Sequence changes in an antibody Fv docked on glutaredoxin

The starting design was an antibody Fv, a VH paired with a VL, placed against glutaredoxin, a small thiol–disulfide oxidoreductase. Structures and outcomes were computed, not measured: every effect reported here rests on how a structure prediction model scored the interface. Whether any of these designs binds in reality is unknown.

Glutaredoxin, the target: MTQNDVMIYSLSTCSHCKSTKRLLNECSVAYDFVDVDLTTGDERKAILDDIKKINPNCTFPTIKINDRVIVGYKEQEIREALGIS

Starting Fv, the first reference: VH: QVQLVQSGAEVKKPGSSVKVSCKASGGTSSRVLYSWVRQAPGQGLEWMGGIFPKLGTINYAQKFQGRVTITADESTSTAYMELSSLRSEDTAVYYCARKDFPSKRRRQYDESSEDIWGQGTTVTVSS VL: QSALTQPASVSASPGQSITISCTGTSSDVGDDLLVSWYQQHPGKAPKLLIFDDDERGSGVSHRFSGSKSGNTASLTISGLQAEDEADYYCSSLNFGFKWVFGTGTKVTVL

This is the structural model for those sequences.
């Protein structure tokens, strides 16, 4: 019934971004992501503008779980936001 | 499985140029980074530059800026490195390496980030 | 460009475990950047051992493991064997796809 809306803004060479994806994969949590460093032009600019609205420092990973924003790989906060142990 | 095959050894005079090729076989990804790394005798690994054709990105290490030209032909999956104004200090083994960046935007992360190396090309610069 | 700092050499007897450190600034290694490890025998191309900080490359023995804490990555070789005698390099690929290698560590099996 209820499904989390999860978006990960990431960079392809980012260690903490990898850790976030691994955690969600291991917990069988569905998510969307974008590796911003693999985008160009207007698409990249639009994505960066979106990130700055929820994380003004525009750092990675920026993780949005429903209405909650988590900056950086914070396993306990991510688990709490997802309602998992 | 992707394999990288580089062109053969070269003996060059100071002041000349060398162009080394690196052909990839077996891969189908379009999001690829080709990198060039050299190793002088008894020395460590030294990055020279790289090209990410899909992104239009070309980077050169500051040490080689102005002497190195890196290109790629996507239709043949071949990268090239040309080093000009050769000096004896450029005597080294030149390696290409390739890293694929498959990405998914939906629901599932699908990783394959292992880099693959060519066999190396020995370039000897002597008078 | 800077290099990642590794010990120049490490030696141990067969069967022992060794750990090789790889340290950079926050802009080179950092807890943000993925680290890879390579083994190189004399006259051979480097062989990938570890990528993404702790993932083993294809066909790589489980005796090799990688980890990272802060600005220091580590390669551990357990159950040291004669064929592990080689040079070992770490590397990181930054956000602009510029590649930085470690200074290299010579492993000697006594």
């Amino acid at each position: 019934m209820t499904q989390n809306d999860v978006m990960i803004y990431s960079l392809s060479t980012c260690s903490h971004c990898k850790s976030t994806k691994r955690l969600l994969n291991e917990c069988s949590v569905a998510y969307d992501f974008v590796d911003v460093d693999l985008t160009t032009g207007d698409e990249r600019k639009a994505i960066l503008d979106d990130i700055k609205k929820i994380n003004p420092n525009c750092t990675f990973p920026t993780i949005k779980i429903n209405d909650r924003v988590i900056v950086g790989y914070k396993e306990q906060e991510i688990r709490e936001a997802l309602g998992i142990s | 499985q992707v394999q990288l095959v580089q062109s053969g050894a070269e003996v060059k005079k100071p002041g000349s140029s060398v162009k080394v090729s690196c052909k990839a076989s077996g891969g189908t990804s379009s999001r690829v980074l080709y990198s060039w790394v050299r190793q002088a005798p008894g020395q460590g690994l030294e990055w020279m530059g790289g090209i990410f054709p899909k992104l239009g990105t070309i980077n050169y290490a500051q040490k080689f800026q102005g002497r190195v030209t890196i290109t790629a032909d996507e239709s043949t999956s071949t990268a090239y490195m040309e080093l000009s104004s050769l000096r004896s200090e450029d005597t080294a083994v030149y390696y290409c390496a390739r890293k694929d960046f498959p990405s998914k935007r939906r629901r599932q992360y699908d990783e394959s980030s292992e880099d693959i190396w060519g066999q190396g090309t020995t370039v000897t610069v002597s008078s | 460009q800077s290099a990642l700092t590794q010990p120049a050499s490490v030696s141990a007897s067969p069967g022992q475990s060794i750990t090789i450190s790889c340290t950079g600034t926050s802009s080179d290694v950092g807890d943000d950047l993925l680290v890879s490890w390579y083994q190189q025998h004399p006259g051979k191309a480097p062989k990938l051992l570890i990528f993404d900080d702790d993932e083993r490359g294809s066909g790589v023995s489980h005796r090799f493991s990688g980890s990272k804490s802060g600005n220091t990555a580590s390669l551990t070789i357990s159950g040291l064997q004669a064929e592990d005698e080689a040079d070992y390099y770490c590397s990181s690929l930054n956000f602009g796809f510029k590649w930085v290698f470690g200074t290299g560590t010579k492993v000697t099996v006594l």

Residues were numbered sequentially along each chain as shown. In the modelled complex, the VL sat over the start of a target helix. Its D52, D54 and E55 formed salt bridges with the target's K18 and R22, while L34, L93 and F95 lay against the loop around T13 and C14. The VH covered the neighbouring surface, with F52, L55 and F101 gathered on the target's L38, which VL F97 also touched. Each mutant below was compared with the reference, meaning the best design up to that point.

The first mutant combined three VL swaps, E55G, L93E and F97M. E55 had bridged the target's K18 and R22, L93 had touched T13, and F97 had covered T13, D37 and L38. When the three were introduced into the reference, predicted binding declined sharply, and the reference was kept. The model could not place the new side chains reliably, so their contacts cannot be read. Loss of the acid facing two basic residues may have contributed, but the swaps were not separated.

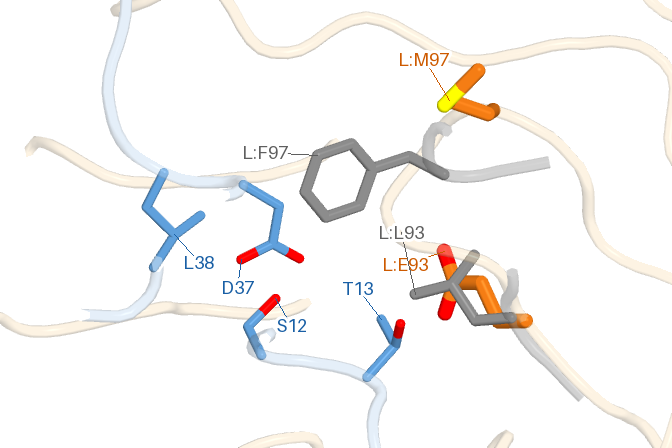
VL F97M and L93E laid onto the earlier design's pose near the target's S12, T13, D37 and L38, with old side chains gray, new ones orange and target residues blue. Throughout, dashed lines are the polar contacts of just the one model drawn; only those that persist from model to model count as bonds in the text.

The next mutant carried VH F101Y, VH R105S and VL E55P. F101 had touched the target's S12 and L38, R105 had only grazed F33, V34 and I47, and E55 had again bridged K18 and R22. Together the swaps weakened predicted binding, and the reference stood. Y101 kept both of F101's contacts and S105 stayed near F33, whereas P55 merely rested against R22. The lost acid at VL 55 is a plausible cause, though not an isolated one.

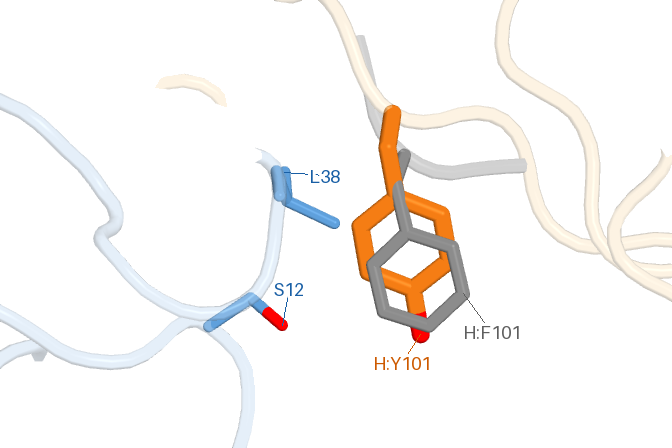
VH F101Y beside the target's S12 and L38.

VH R106G was tested alone. R106, in CDR-H3, had made only slight contact with the target's Y31 and D32. Carrying R106G, the binder was predicted to form a stronger interaction with the target than the reference did, and it became the new reference. G106 formed a backbone-to-backbone hydrogen bond with F33, and the neighbouring VH R107 gained a salt bridge with D32. Removing a bulky side chain may have let the loop settle closer.

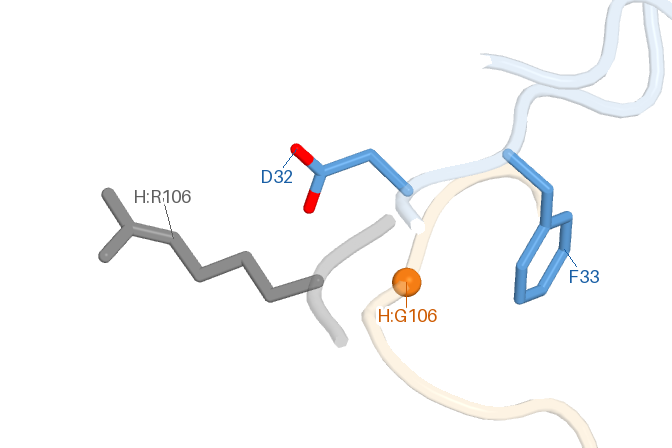
VH R106G near the target's D32 and F33.

VL E55K reversed the charge at a position that, in the current reference, bridged the target's R22. When it was introduced, predicted binding declined, and the reference was retained. K55 lay close to R22, so repulsion between like charges is the likely reason.

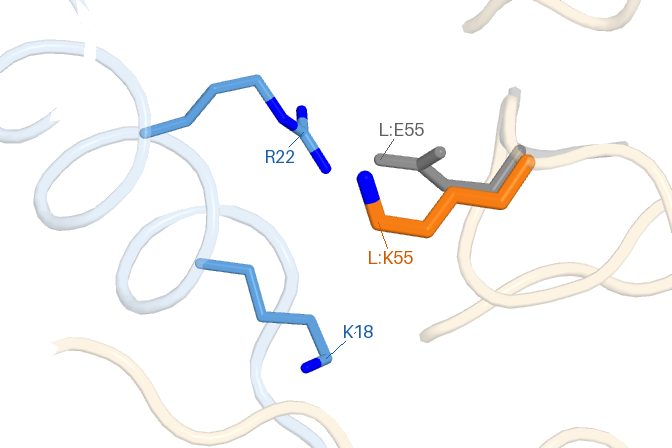
VL E55K near the target's K18 and R22.

VH R31H replaced a CDR-H1 arginine that made only light contact with the target's L38. The swap had almost no effect on predicted binding, and the reference was unchanged. H31 touched L38 just as lightly, which suggests that little depended on this side chain.

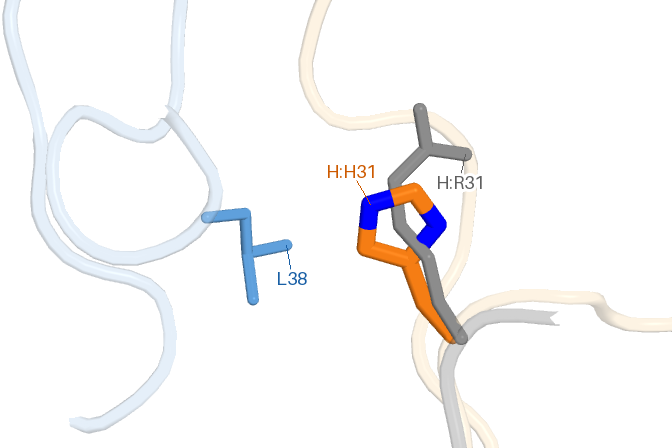
VH R31H near the target's L38.

VH Q108N shortened a CDR-H3 side chain while keeping its amide. Q108 had hydrogen-bonded through its side chain to the backbone of the target's V29, paired backbone to backbone with Y31 and lain against Y31. Carrying Q108N, the binder was predicted to interact more strongly than the reference, and it took over that role. N108 kept these contacts, added a side-chain hydrogen bond to the backbone of Y31 and touched A30. The shorter amide probably fitted this polar edge better.

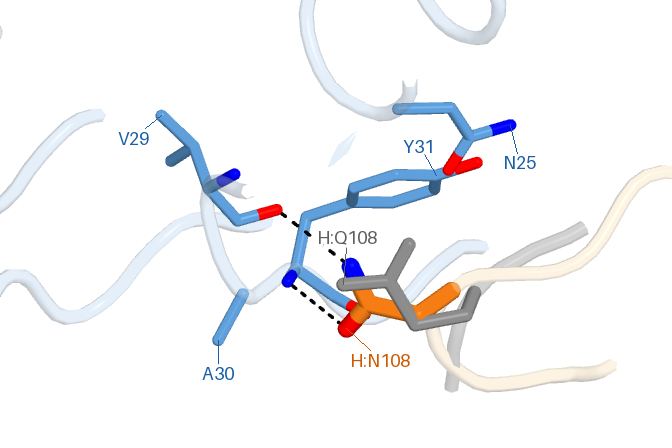
VH Q108N near the target's N25, V29, A30 and Y31.

VH R105G removed a side chain that now lay against the target's V34 and formed a salt bridge with E43. When it was introduced, predicted binding held about steady, and the reference was kept. G105 only brushed F33 and V34. The lost bridge may have mattered little because VH K104 also paired with E43 in the reference.

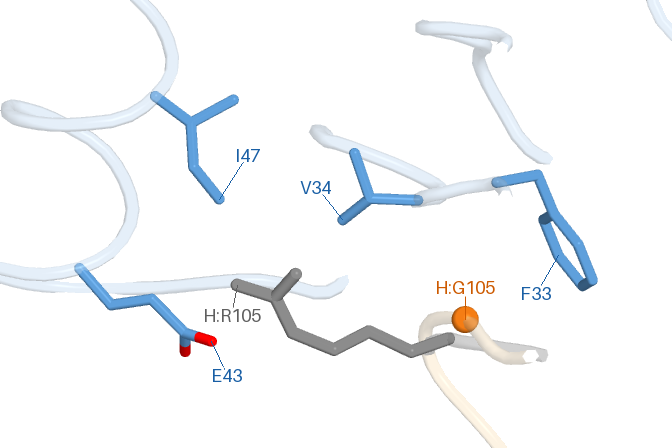
VH R105G near the target's F33, V34, E43 and I47.

VH S103A removed a hydroxyl from a residue in slight contact with the target's D35 and L38. The swap had next to no effect on predicted binding and was not carried forward. A103 touched the same two residues. Elsewhere, VL L34 reached K18 while the backbone of VL D31 lost its hydrogen bond to H16. A small side chain at the margin of the contact probably had little to lose.

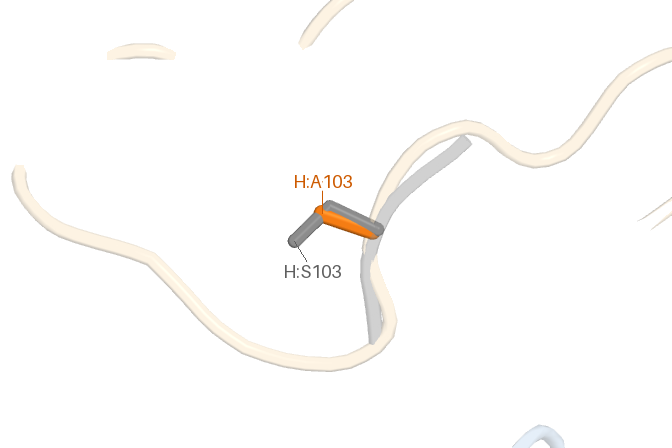
VH S103A, with no target residue close enough to be drawn.

VH R105F placed an aromatic ring where R105 had touched the target's V34 and bridged E43. Carrying it, the binder was predicted to interact more weakly than the reference, which stayed in place. F105 lay against V34, E43 and I47. Since glycine at this position had also given up the bridge at no clear cost, that loss alone does not explain the decline; an apolar ring beside the acidic E43 may have been unfavourable.

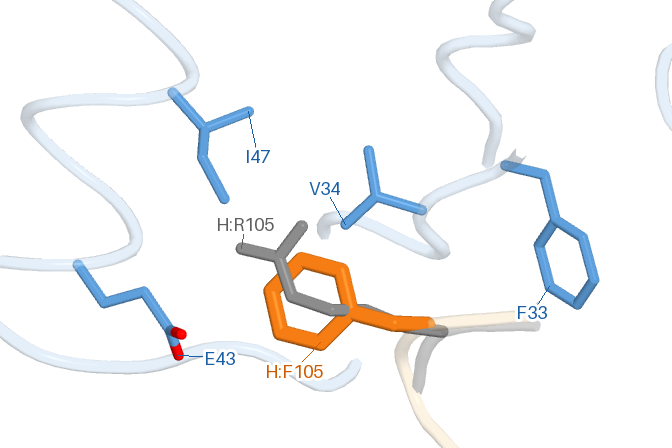
VH R105F near the target's F33, V34, E43 and I47.

A triple mutant carried VH K104G, VH Y109M and VL L33T. K104 had paired backbone to backbone with the target's D35, touched L38 and T39, and bridged E43. Y109 had light contact with N25, Y31 and F33, and L33 with T13 and S15. When the three were introduced, predicted binding declined sharply, and the reference stood. G104 kept only the D35 pairing, and M109 remained near N25 and F33. The backbone of T33 gained hydrogen bonds to T13 and S15, while those of neighbouring VL residues 31, 32 and 34 were rearranged. Loss of the lysine's charge beside E43 may have contributed, but no swap was isolated.

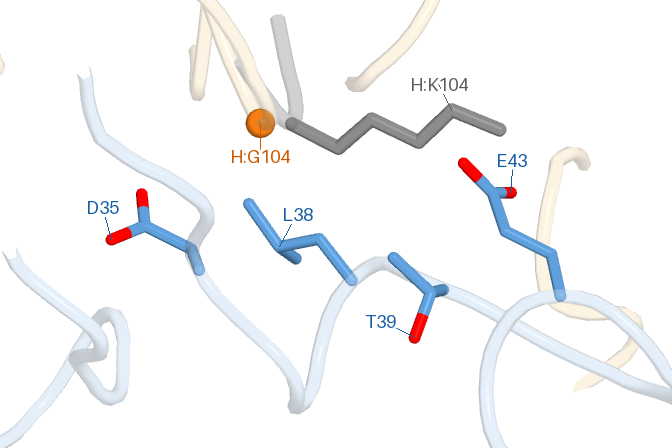
VH K104G near the target's D35, L38, T39 and E43.

The following mutant combined VH N108A, VL L34S and VL D54N. N108 had made the amide contacts described above, L34 had paired with the target's T13 and covered T13, C14 and S15, and D54 had bridged R22. Together the swaps weakened predicted binding greatly, and the reference was kept. A108 retained the backbone pairing with Y31 but lost its side-chain hydrogen bonds, S34 retained only its backbone pairing, and N54 scarcely met R22. VH Y109 gained contact with K21 and a hydrogen bond from its backbone to N25. The losses probably outweighed these gains, though their shares are unknown.

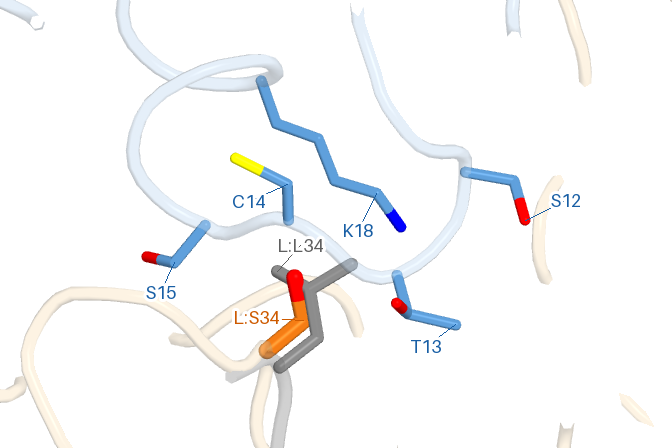
VL L34S near the target's S12, T13, C14, S15 and K18.

Another triple mutant carried VH G106P, VH R107H and VL D31T. G106 had paired with the backbone of the target's F33, R107 had bridged D32, and D31 had touched H16 and hydrogen-bonded to it through its backbone. Carrying these swaps, the binder was predicted to interact more weakly than the reference, which was retained. All those contacts were lost, leaving only faint ones, and VH K104 also let go of D35, L38 and E43. VL L34 gained contact with K18. Histidine, usually less charged than arginine, may have been a poorer partner for D32, but the effects remain mixed.

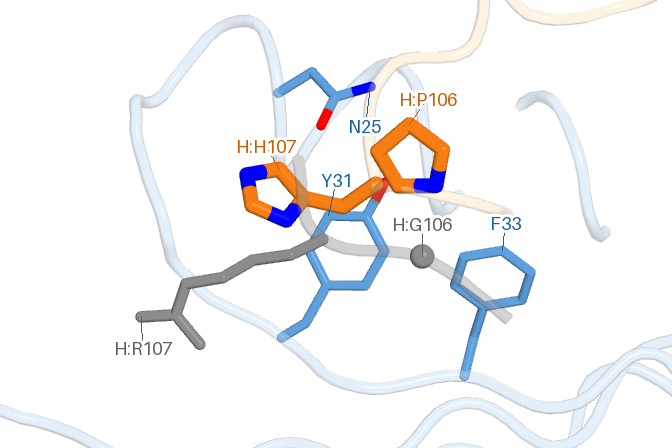
VH R107H and G106P near the target's N25, Y31 and F33, with the old binder laid onto the new pose.

VH G106E, VL L34R and VL F97Y were then combined. G106 had paired with the target's F33, L34 had covered T13, C14 and S15, and F97 had touched T13, D37 and L38. When the three were introduced, predicted binding fell sharply, and the reference did not change. The model gave no dependable placement for the new residues. Arginine in place of the apolar L34 is one possible cause among three.

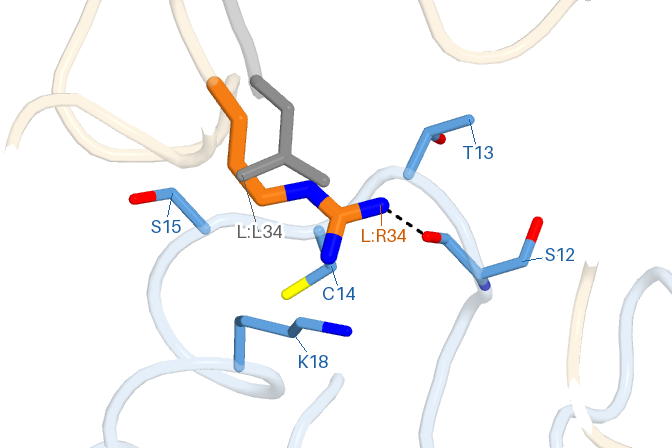
VL L34R near the target's S12, T13, C14, S15 and K18.

The next mutant carried VH D110L, VH E111D and VL D32N. D110 had bridged the target's K18, E111 had made no lasting contact, and D32 had paired backbone to backbone with S15. Together the swaps improved predicted binding, and the mutant became the new reference. L110 lay against K18, K21 and R22, and D111 came only near K18. N32 kept the S15 pairing, and its side chain added hydrogen bonds to H16 and to the backbone of H16 and F60. VH N108 also gained a hydrogen bond to N25. The new polar contacts of N32 fit the gain, but the credit cannot be divided.

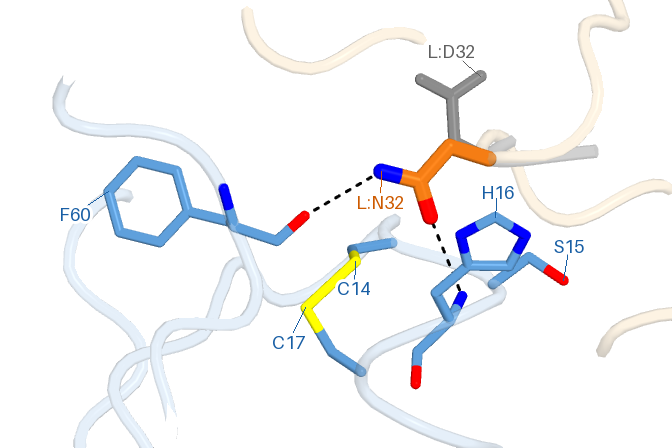
VL D32N near the target's C14, S15, H16, C17 and F60.

VH G106Q was tested alone at the position that paired with the target's F33. Carrying it, the binder was predicted to interact far more weakly than the reference, which was kept. Q106 preserved the backbone pairing and even touched F33, while VH L110 lost its contact with K21. These contacts hardly account for so large a drop; the added bulk may have been poorly tolerated.

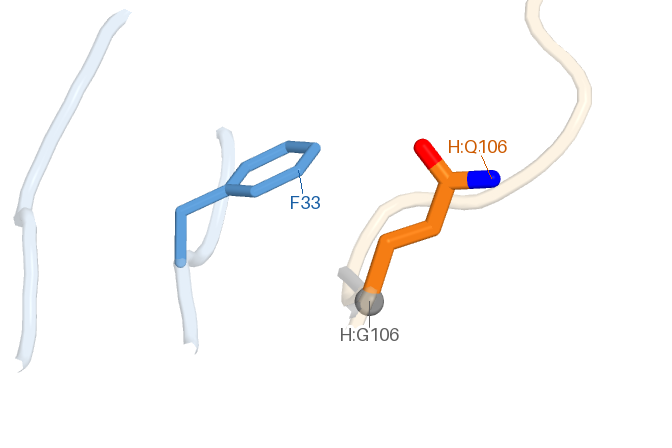
VH G106Q near the target's F33.

VH G106P returned together with VH L110Y and VL D31G. G106 had paired with the target's F33, L110 had covered K18, K21 and R22, and D31 had held H16. When they were introduced, predicted binding declined sharply, and the reference remained. P106 and G31 kept no lasting contact, and Y110 touched only R22. VH K104 lost D35 and L38, VH R105 lost its bridge to E43, and VH D111 came near the like-charged D35, although VL N32 gained a side-chain hydrogen bond to the backbone of S15. K104 had also lost its hold in the earlier mutant with P106, so the rigid proline may have disturbed this loop.

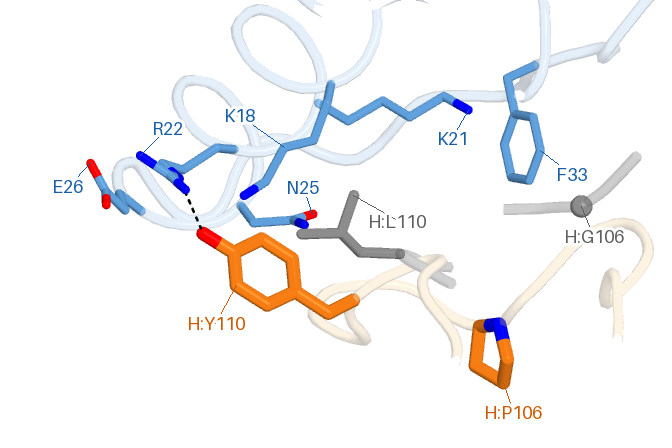
VH L110Y and G106P near the target's K18, K21, R22, N25, E26 and F33.

A further mutant combined VH F101A, VH L110R and VL F97I. F101 had touched the target's S12 and L38, L110 had covered K18, K21 and R22, and F97 had touched D37 and L38. Together the swaps weakened predicted binding greatly, and the reference was retained. The new side chains could not be placed with confidence. Arginine at VH 110 would have faced three basic residues, a plausible but unisolated cause.

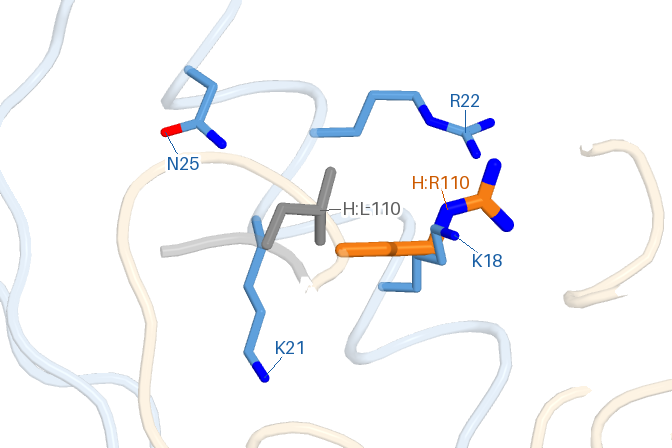
VH L110R laid onto the earlier design's pose near the target's K18, K21, R22 and N25.

VH K104W replaced the lysine that paired with the backbone of the target's D35, touched L38 and bridged E43. Carrying it, the binder was predicted to interact more weakly than the reference, which was left unchanged. W104 kept the D35 pairing and spread over V34, L38, T39 and E43, while VH R31 gained a side-chain hydrogen bond to the backbone of L38. The wider contact apparently did not make up for the lost positive charge beside E43.

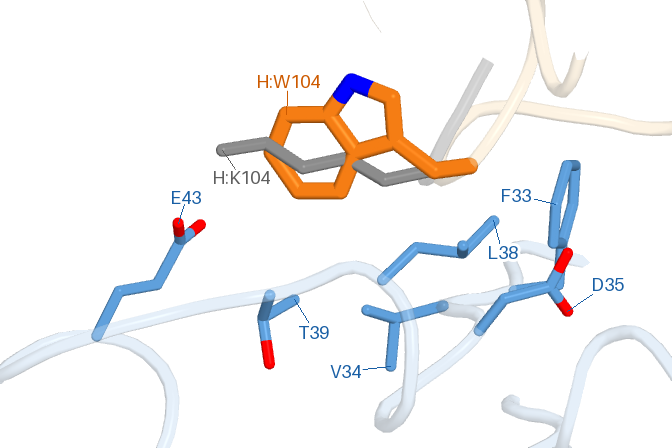
VH K104W near the target's F33, V34, D35, L38, T39 and E43.

The best design was therefore the reference that carried VH R106G, Q108N, D110L and E111D together with VL D32N. It was predicted to bind far more strongly than the starting Fv, and its modelled interface was confident.

Best design: VH: QVQLVQSGAEVKKPGSSVKVSCKASGGTSSRVLYSWVRQAPGQGLEWMGGIFPKLGTINYAQKFQGRVTITADESTSTAYMELSSLRSEDTAVYYCARKDFPSKRGRNYLDSSEDIWGQGTTVTVSS VL: QSALTQPASVSASPGQSITISCTGTSSDVGDNLLVSWYQQHPGKAPKLLIFDDDERGSGVSHRFSGSKSGNTASLTISGLQAEDEADYYCSSLNFGFKWVFGTGTKVTVL

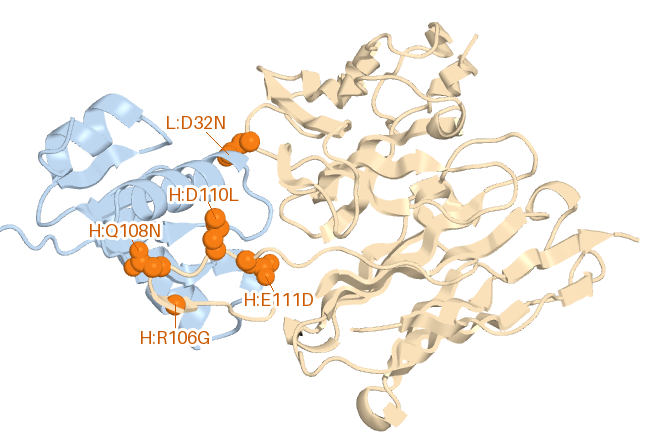
The whole final complex, with the target pale blue, the binder pale orange and the side chains that differ from the start shown as orange spheres.

Taken together, the predictions favoured a binder that matched each patch of glutaredoxin in kind. Opposite the target's basic K18 and R22, they favoured an acid at VL 55: lysine alone was worse, and glycine and proline fared poorly in company. VL D52 and D54 appeared to serve the same patch, though D52 was never varied and D54 only in a combination. Beside the acidic E43, lysine at VH 104 was preferred to tryptophan, while VH 105 tolerated glycine but not phenylalanine. Along the target's strand and the loop before it, the predictions favoured glycine at VH 106, where arginine and glutamine were each worse in single comparisons, and asparagine at VH 108, which improved on glutamine. Leucine at VH 110 and asparagine at VL 32 arrived together in an improved design, so their separate value is unproven. Apolar VH F101, VL L34 and VL F97 lined the contacts around T13 and L38; replacements there accompanied losses, but never alone. The predictions advised against reversing charge at VL 55, adding bulk at VH 106, or giving up the lysine at VH 104 for extra apolar contact.